The target is the transcription and mRNA export factor ENY2: MSSEEDKRAKRSQIVSTINARLTESGERDQLKELLRARLVECGWKDALTVHCEELIKRKGLEKMTIDDLVKEITPLGRSSVPETVRMELLQRIRKFLATSPQ

The starting design is a 92-residue minibinder: VSIEDIKEVVEEFFDVSLKMEIFEKLSRLIEKQAKKLFEKVEKLIEAGDDEEAKRELRKLLRLISMYKGLKKYIKKQKEKEEKKEKKEEKED

The predicted pose of the binder on its target:
Amino acid sequence: MSSEEDKRAKRSQIVSTINARLTESGERDQLKELLRARLVECGWKDALTVHCEELIKRKGLEKMTIDDLVKEITPLGRSSVPETVRMELLQRIRKFLATSPQ
Amino acid sequence: VSIEDIKEVVEEFFDVSLKMEIFEKLSRLIEKQAKKLFEKVEKLIEAGDDEEAKRELRKLLRLISMYKGLKKYIKKQKEKEEKKEKKEEKED
Repeated sequence: MSSEEDKRAKRSQIVSTINARLTESGERDQLKELLRARLVECGWKDALTVHCEELIKRKGLEKMTIDDLVKEITPLGRSSVPETVRMELLQRIRKFLATSPQ
Repeated sequence: VSIEDIKEVVEEFFDVSLKMEIFEKLSRLIEKQAKKLFEKVEKLIEAGDDEEAKRELRKLLRLISMYKGLKKYIKKQKEKEEKKEKKEEKED
């Protein structure tokens, strides 16, 4: 097993531990609500609707599979989220970890 | 715990949470398009334009199949998240 695989396995374990703490504490649900609120504030649904309509015009729904739709629209949806939202989630998780006895 | 660890958690969270929001939005958009197409088929049948009605009906059936597939996908993802949460609670 290479040193690179050891580092990846260690990070995966740390990430899994963080996710478990978020779920157990209820913080994950609060993060979901925060994200939803920020998406409403920034007009994400309207931006996503524009992207979806452009994709449908370009490719036509009758020629696409569900997998094609997911692959095409997911990156557009992710890119439509302001960086400030990502930073806010990151800071929220940092604060949670710093103030929790774990 | 490093900043890179937290960034990975954030990206995982985005992957799951945004995907669900995107799928819900797509399902509503497809439903809206199916309703419009159904009305078009009704008008074509009334006008006696049977061949165009058949073509539009085939598109409608494909949209309905896509809608059902998206709803099934969304349900499957919600069940995975529920199982993961229950497993994490038991590990404490």

The binder meets a largely helical site with two helices of its own. The first runs along a hydrophobic stretch of ENY2 that includes Leu35, Trp44, Val81, Leu89 and Leu90, with several arginines alongside. The second reaches the target around Leu61 and Ile66, then again near Asn19 and Thr23. All structures and binding outcomes here are computed, and none has been checked by experiment.

Every replacement is made in the binder and judged against the current lead, initially the starting design.

## Isoleucine at 88

What is the predicted binding outcome of Glu88→Ile? Binding is about unchanged, so the starting design remains the lead. The glutamate lies against the target's Asn19 and Ala20 and hydrogen-bonds to its Thr23. Isoleucine cannot make that bond and rests against the target's Glu24 instead. Elsewhere, binder Glu81 gains a salt bridge to target Lys32, which may offset the loss.

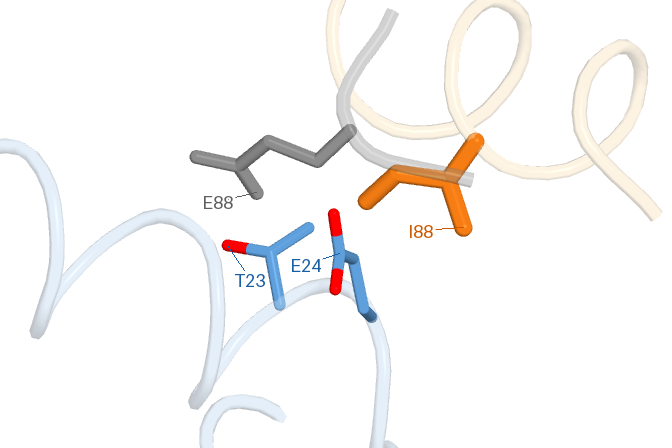
Glu88→Ile near target Thr23 and Glu24, with the old side chain in gray, the new one in orange and target residues in blue. Throughout, dashed lines are the polar contacts of just the one model drawn; only those that persist from model to model count as bonds in the text.

## Serine at 11, aspartate at 18

What does Glu11→Ser/Leu18→Asp mean for binding to ENY2? Predicted binding is reduced, and the pair is dropped. In the lead, binder Glu11 forms a salt bridge with target Arg86, while binder Leu18 nestles among target Leu39, Trp44, Arg78 and Val81. The new design cannot be placed reliably, so its contacts are unknown. Burying a charge in that greasy pocket is a plausible cause, but the two replacements cannot be separated here.

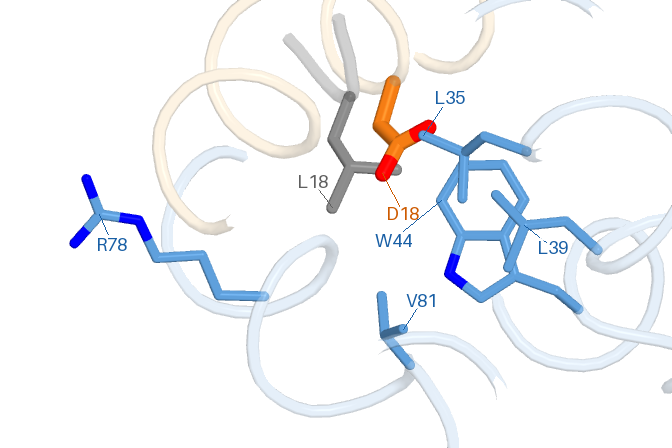
Leu18→Asp with target Leu35, Leu39, Trp44, Arg78 and Val81.

## Tyrosine at 63

Does Leu63→Tyr strengthen binding? No, modelled binding stays about the same, and leucine is kept. Both side chains lean on the target's Leu61, and the larger ring finds no additional partner.

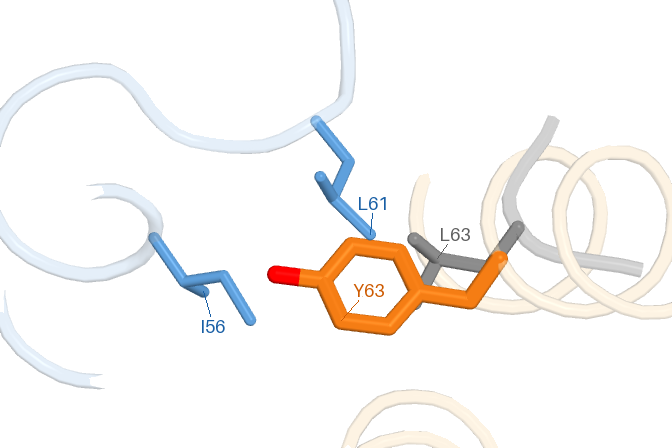
Leu63→Tyr beside target Ile56 and Leu61.

## Valine at 3, arginine at 7

Does Ile3→Val/Lys7→Arg leave binding intact? Yes, it is predicted to be essentially untouched, and the lead stands. Binder Ile3 touches target Leu90 and Arg94, whereas the shorter valine only grazes Arg94. Arginine keeps the lysine's contact with target Leu90. This end of the first helix seems to tolerate conservative changes.

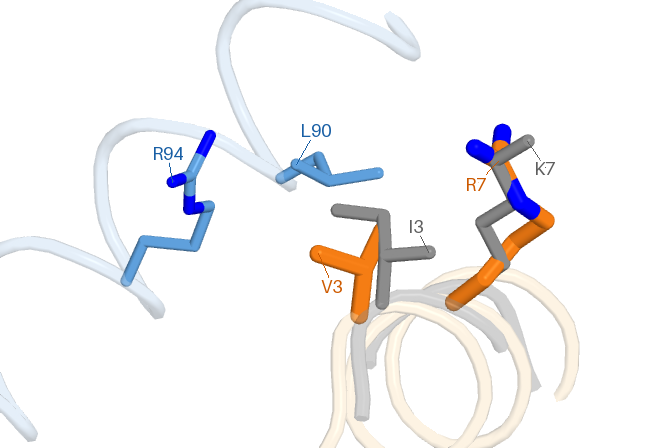
Ile3→Val/Lys7→Arg beside target Leu90 and Arg94.

## Alanine at 18

Does Leu18→Ala improve or worsen binding? It worsens it in the prediction, so leucine stays. Alanine touches the target's Trp44 and Gly77 but no longer reaches its Leu39, Arg78 or Val81. No charge is introduced this time, which suggests that the pocket needs hydrophobic bulk. That would also fit the setback in the design carrying aspartate here.

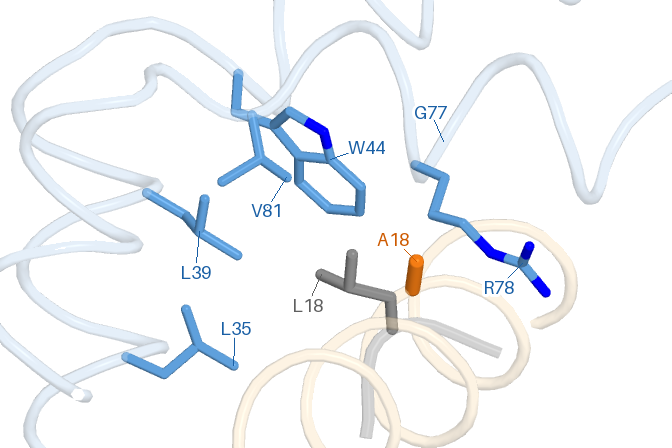
Leu18→Ala among target Leu39, Trp44, Gly77, Arg78 and Val81.

## Methionine at 13

How does binding fare with Phe13→Met? It is computed to be about unchanged, and the replacement is not adopted. The phenylalanine spreads across target Arg28, Leu31, Lys32, Leu35 and Leu89, while methionine holds on to Leu31 alone. New contacts elsewhere, such as binder Ile6 with target Leu90, may compensate, but a broad footprint evidently need not make a side chain indispensable.

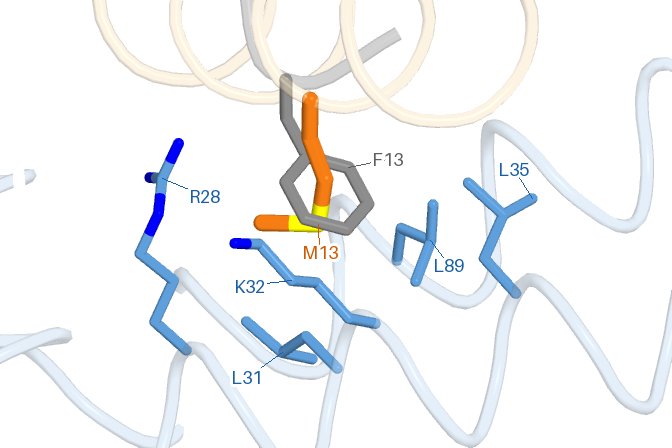
Phe13→Met with target Arg28, Leu31, Lys32, Leu35 and Leu89.

## Threonine at 88

What is the consequence of Glu88→Thr for binding? Predicted binding is essentially unaltered, and the lead is the same. Threonine sits against the target's Ala20 and Glu24, giving up the glutamate's contact with Asn19 and its hydrogen bond to Thr23. As with isoleucine, that bond appears expendable.

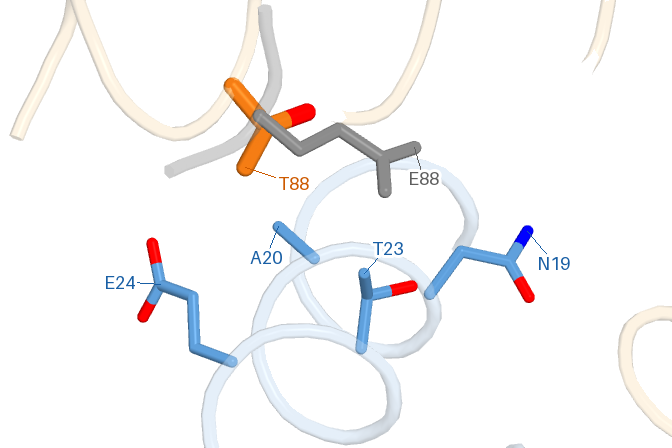
Glu88→Thr near target Asn19, Ala20, Thr23 and Glu24.

## Glutamate at 62

Does Arg62→Glu make the binder hold more tightly? No, binding is expected to stay about level, and arginine is retained. The binder's arginine hydrogen-bonds to the backbone of the target's Glu62. The new glutamate loses that bond but still touches the same residue. Reversing a charge next to an acid might seem costly, but water may screen the repulsion.

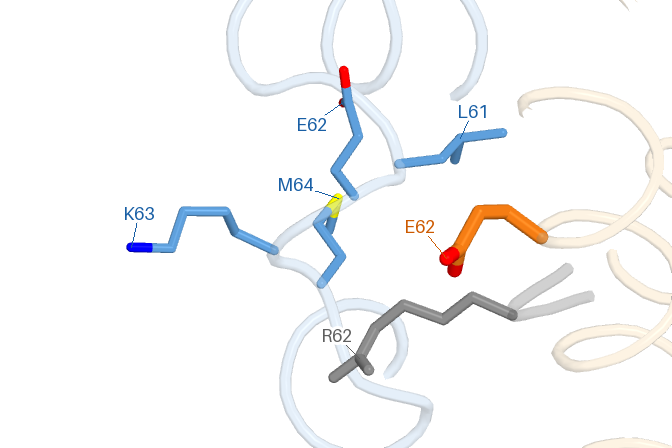
Arg62→Glu beside target Leu61, Glu62, Lys63 and Met64.

## Arginine at 88

Is binding preserved with Glu88→Arg? Yes, the prediction hardly moves, and neither does the lead. Arginine rests on the target's Thr23 without the old hydrogen bond, and binder Asp92 no longer sits near the like-charged target Glu24. With acidic, hydrophobic, small polar and basic residues all faring alike, binder position 88 looks permissive.

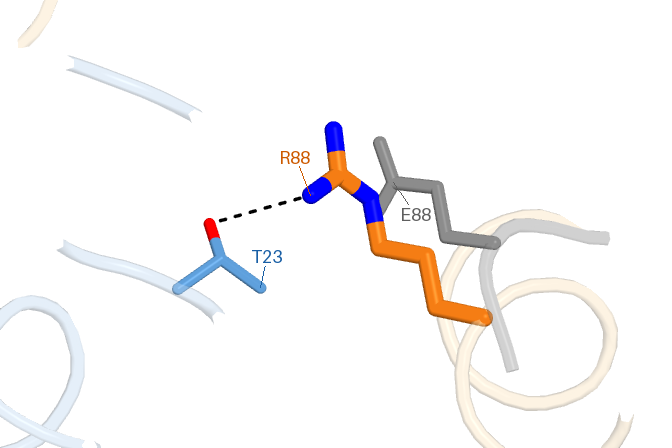
Glu88→Arg beside target Thr23.

## Isoleucine at 85

Does Glu85→Ile help or hurt binding? It helps, according to the prediction, and this design becomes the current lead. Isoleucine keeps the contact with target Thr23 but gives up the glutamate's salt bridge to target Lys32. On the first helix, binder Glu21 settles against target Arg36 and Leu39, and binder Lys25 against target Lys45. The local contacts do not explain the gain, which may come from a better seating of the whole binder.

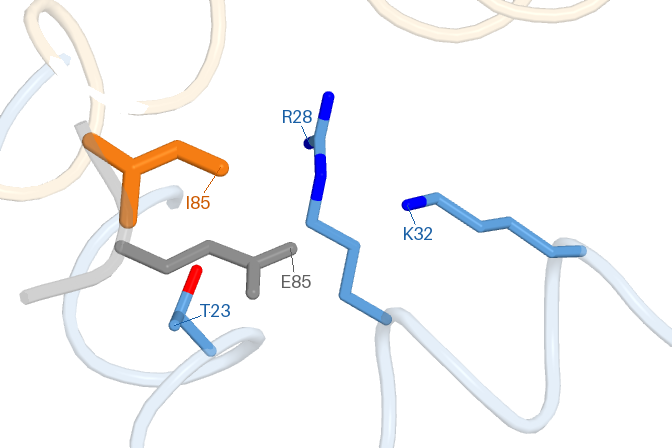
Glu85→Ile near target Thr23, Arg28 and Lys32.

## Glutamine at 19

What happens to binding with Lys19→Gln? Modelled binding improves, and Gln19 joins Ile85 in the binder as the new lead. The lysine has no consistent partner, whereas glutamine hydrogen-bonds to the target's Thr74. Binder Glu11 also gains a salt bridge to target Arg78. A neutral amide probably suits this spot because it can bond without bringing positive charge near that arginine.

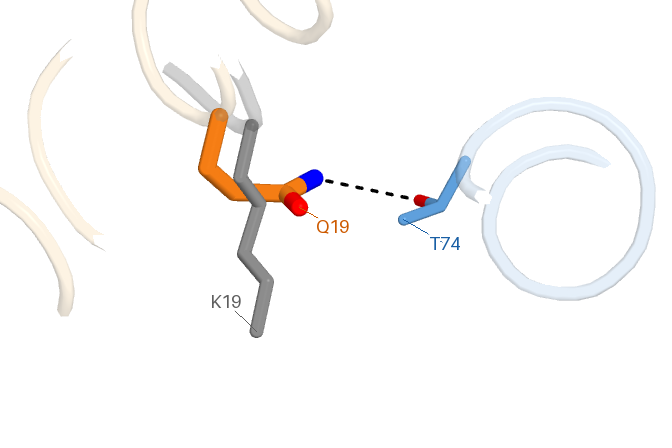
Lys19→Gln beside target Thr74.

## Lysine at 11

What effect does Glu11→Lys have on binding? It is predicted to be about unaltered, so glutamate stays. The salt bridges to target Arg78 and Arg86 both disappear, and lysine merely brushes Arg86. Meanwhile, binder Asp15 and Gln19 pick up hydrogen bonds to Arg78, perhaps making up the difference. This tolerance points further toward Leu18→Asp as the trouble in the earlier pair with Glu11→Ser.

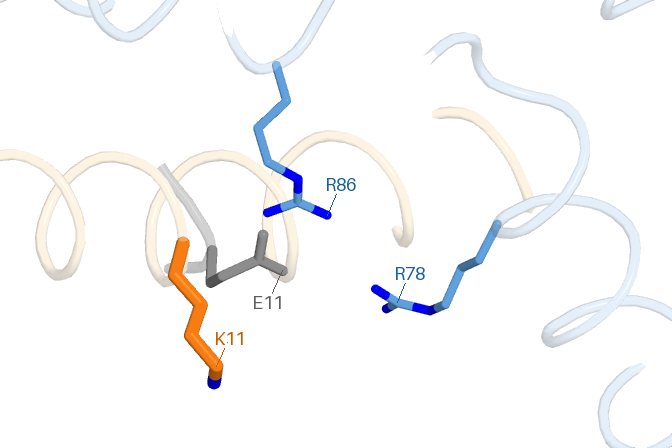
Glu11→Lys near target Arg78 and Arg86.

## Histidine at 15, methionine at 17

Does Asp15→His/Ser17→Met strengthen binding? No, predicted binding gets much weaker, and the pair is discarded. Binder Asp15 forms a salt bridge with target Arg78, which histidine scarcely reaches. Methionine presses against target Lys32 and Leu35, where serine makes only glancing contact. Further along the helix, binder Glu21 loses target Leu39 and binder Ile22 loses target Gly77. The missing bridge, the added bulk or both could be responsible.

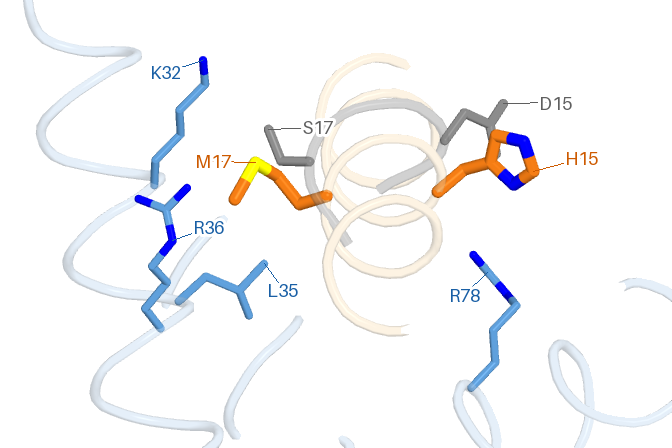
Asp15→His/Ser17→Met with target Lys32, Leu35, Arg36 and Arg78.

## Glutamine at 70

Does binding survive Leu70→Gln intact? No, it is heavily impaired in the prediction, and leucine remains. Both side chains touch the target's Ile66, so the direct contact says little about the size of the drop. On the other helix, binder Gln19 loses its bond to target Thr74, and binder Phe14 loses target Leu89. A polar amide may sit poorly against isoleucine or disturb how the binder's helices fit together.

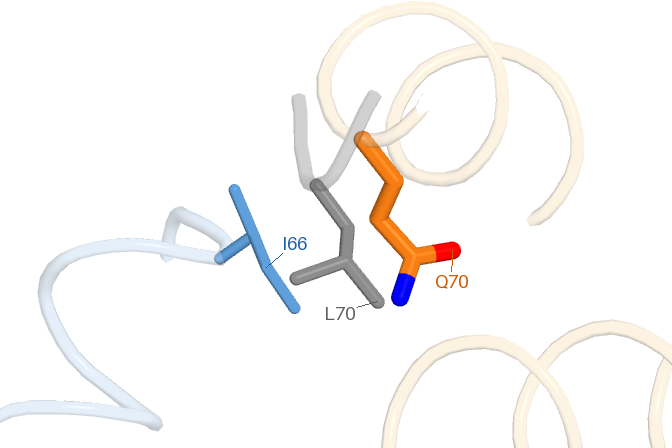
Leu70→Gln beside target Ile66.

## Glutamine at 14, serine at 59

Is binding better or worse with Phe14→Gln/Lys59→Ser? It is computed to be far worse, and the lead stands. Binder Phe14 fits against target Val81, Arg86 and Leu89, all of which glutamine only skims. Binder Lys59 has just a faint contact with target Glu62, and serine has no lasting one. Binder Glu11 also loses its salt bridges, and binder Gln19 its bond to target Thr74. Removing the ring from a hydrophobic patch is the likelier cause, though it is not tested alone.

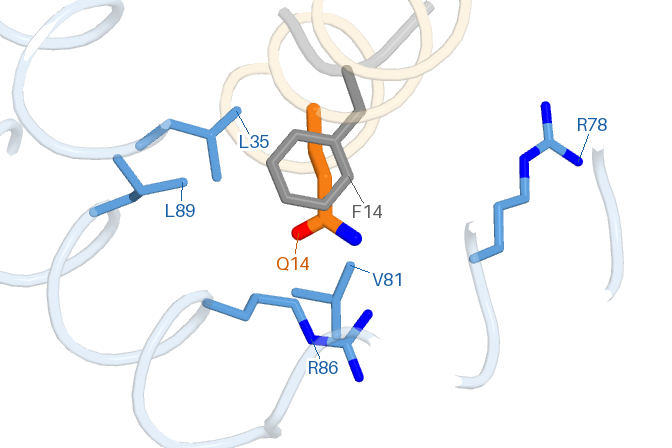
Phe14→Gln with target Leu35, Arg78, Val81, Arg86 and Leu89.

## Phenylalanine at 29, alanine at 92

How does binding turn out with Leu29→Phe/Asp92→Ala? Predicted binding improves, and both replacements are carried into a new lead. Binder Leu29 touches target Thr49 and Cys52, and phenylalanine extends that reach to Glu53 and Ile56. Nearby, binder Lys25 gains a hydrogen bond to the backbone of target Lys45. At the binder's tip, an aspartate with no regular partner gives way to an alanine that lightly brushes target Ser16, Thr17 and Ala20. The ring's wider coverage is an appealing explanation, but removing the terminal side-chain charge may matter too.

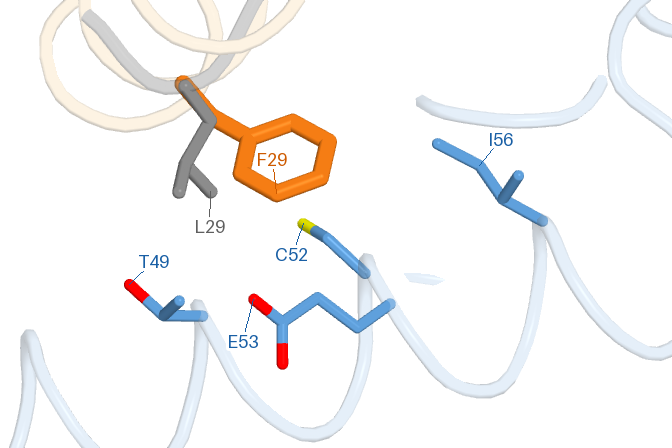
Leu29→Phe against target Thr49, Cys52, Glu53 and Ile56.

## Lysine at 62, glutamine at 69

Where does Arg62→Lys/Gly69→Gln leave binding? It is about unaltered in the model, and neither replacement is kept. The binder's arginine now hydrogen-bonds to the backbones of target Glu62 and Met64, and lysine retains only the Met64 bond. Glutamine makes fuller contact with target Ile66 than glycine does, but binder Met66 loses target Leu69 and binder Tyr73 loses target Val70. Gains and losses may simply cancel.

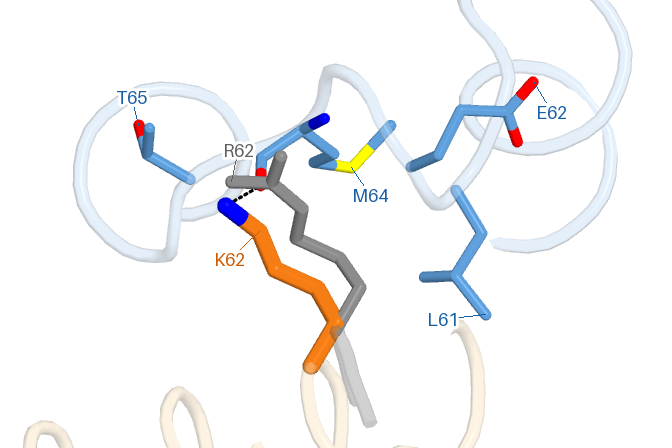
Arg62→Lys near target Leu61, Glu62, Met64 and Thr65.

## Leucine at 66

Does Met66→Leu tighten binding? No, binding is expected to weaken, so methionine stays. It lies across target Met64, Thr65, Ile66 and Leu69, and leucine keeps all of these except Leu69. Binder Leu26 also loses target Val70, and binder Leu70 loses target Ile66. Both side chains are hydrophobic, so shape is the likely issue: the long, flexible methionine reaches where branched leucine does not.

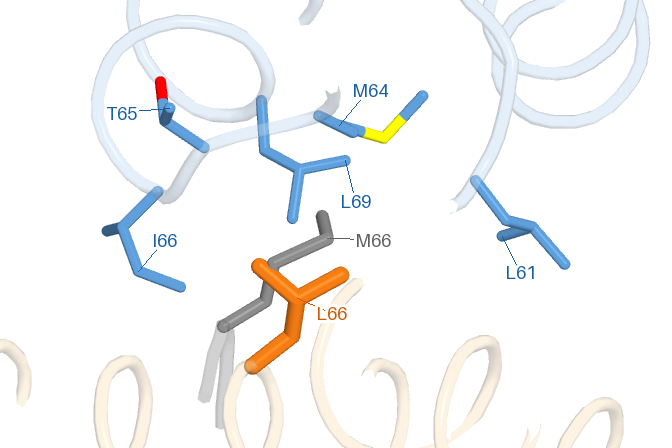
Met66→Leu with target Leu61, Met64, Thr65, Ile66 and Leu69.

## Alanine at 91

Does Glu91→Ala leave binding intact? Yes, predicted binding is practically untouched, and the lead is unchanged. Binder Glu91 hydrogen-bonds to target Ser16 and makes a backbone hydrogen bond with target Gln13. Alanine only grazes target Ser16 and Thr17. These bonds at the binder's tip seem to add little, perhaps because water substitutes readily.

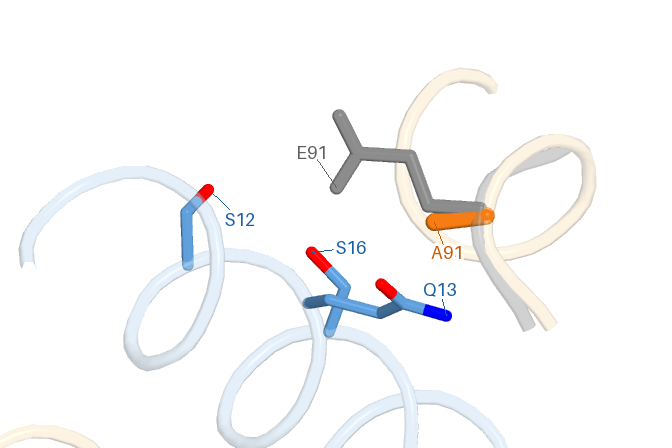
Glu91→Ala near target Ser12, Gln13 and Ser16.

## What ENY2 wants from a binder

The best design overall carries Lys19→Gln/Leu29→Phe/Glu85→Ile/Asp92→Ala. It is predicted to bind far better than the starting design, with a confidently modelled interface.

Its sequence is: VSIEDIKEVVEEFFDVSLQMEIFEKLSRFIEKQAKKLFEKVEKLIEAGDDEEAKRELRKLLRLISMYKGLKKYIKKQKEKEEKKIKKEEKEA

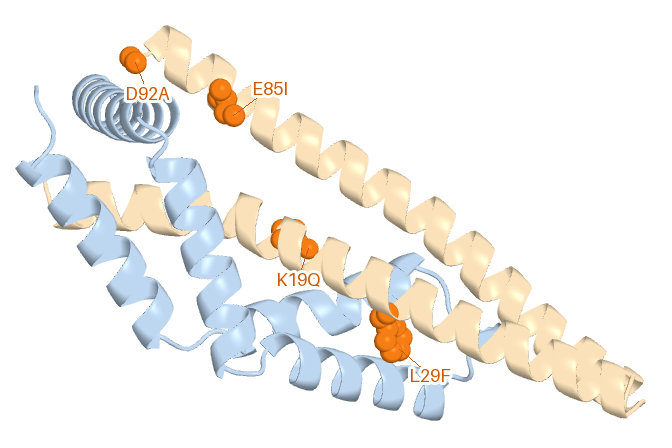
The final complex, with the target in pale blue, the binder in pale orange and side chains that differ from the start as orange spheres.

The predictions favor a well-filled hydrophobic face on the binder's first helix. Binder Leu18 is the clearest case, supplying bulk beside target Leu39, Trp44 and Val81. They also favor aromatic rings at binder position 14, against target Val81 and Leu89, and at 29, against target Cys52 and Ile56, although both are tested only alongside another replacement. Binder Ile6, Val10, Ile22 and Leu26 extend this face but are never varied.

On the binder's second helix, the predictions favor a long, flexible methionine at 66 to reach target Leu69, leucine at 70 beside target Ile66, and isoleucine over glutamate at 85.

Among polar contacts, they favor a neutral hydrogen-bonding side chain at binder position 19, where glutamine meets target Thr74 and Arg78. Binder Asp15, paired with that same arginine, is best kept together with the small Ser17. Binder positions 11, 62, 88 and 91 give up salt bridges or hydrogen bonds at little predicted cost, and positions 3, 7, 13 and 63 accept the similar side chains tried.

The changes to avoid, by these predictions, are shrinking or charging binder Leu18, putting a polar side chain at 70 or probably at 14, and trading the reach of Met66 for a branched leucine.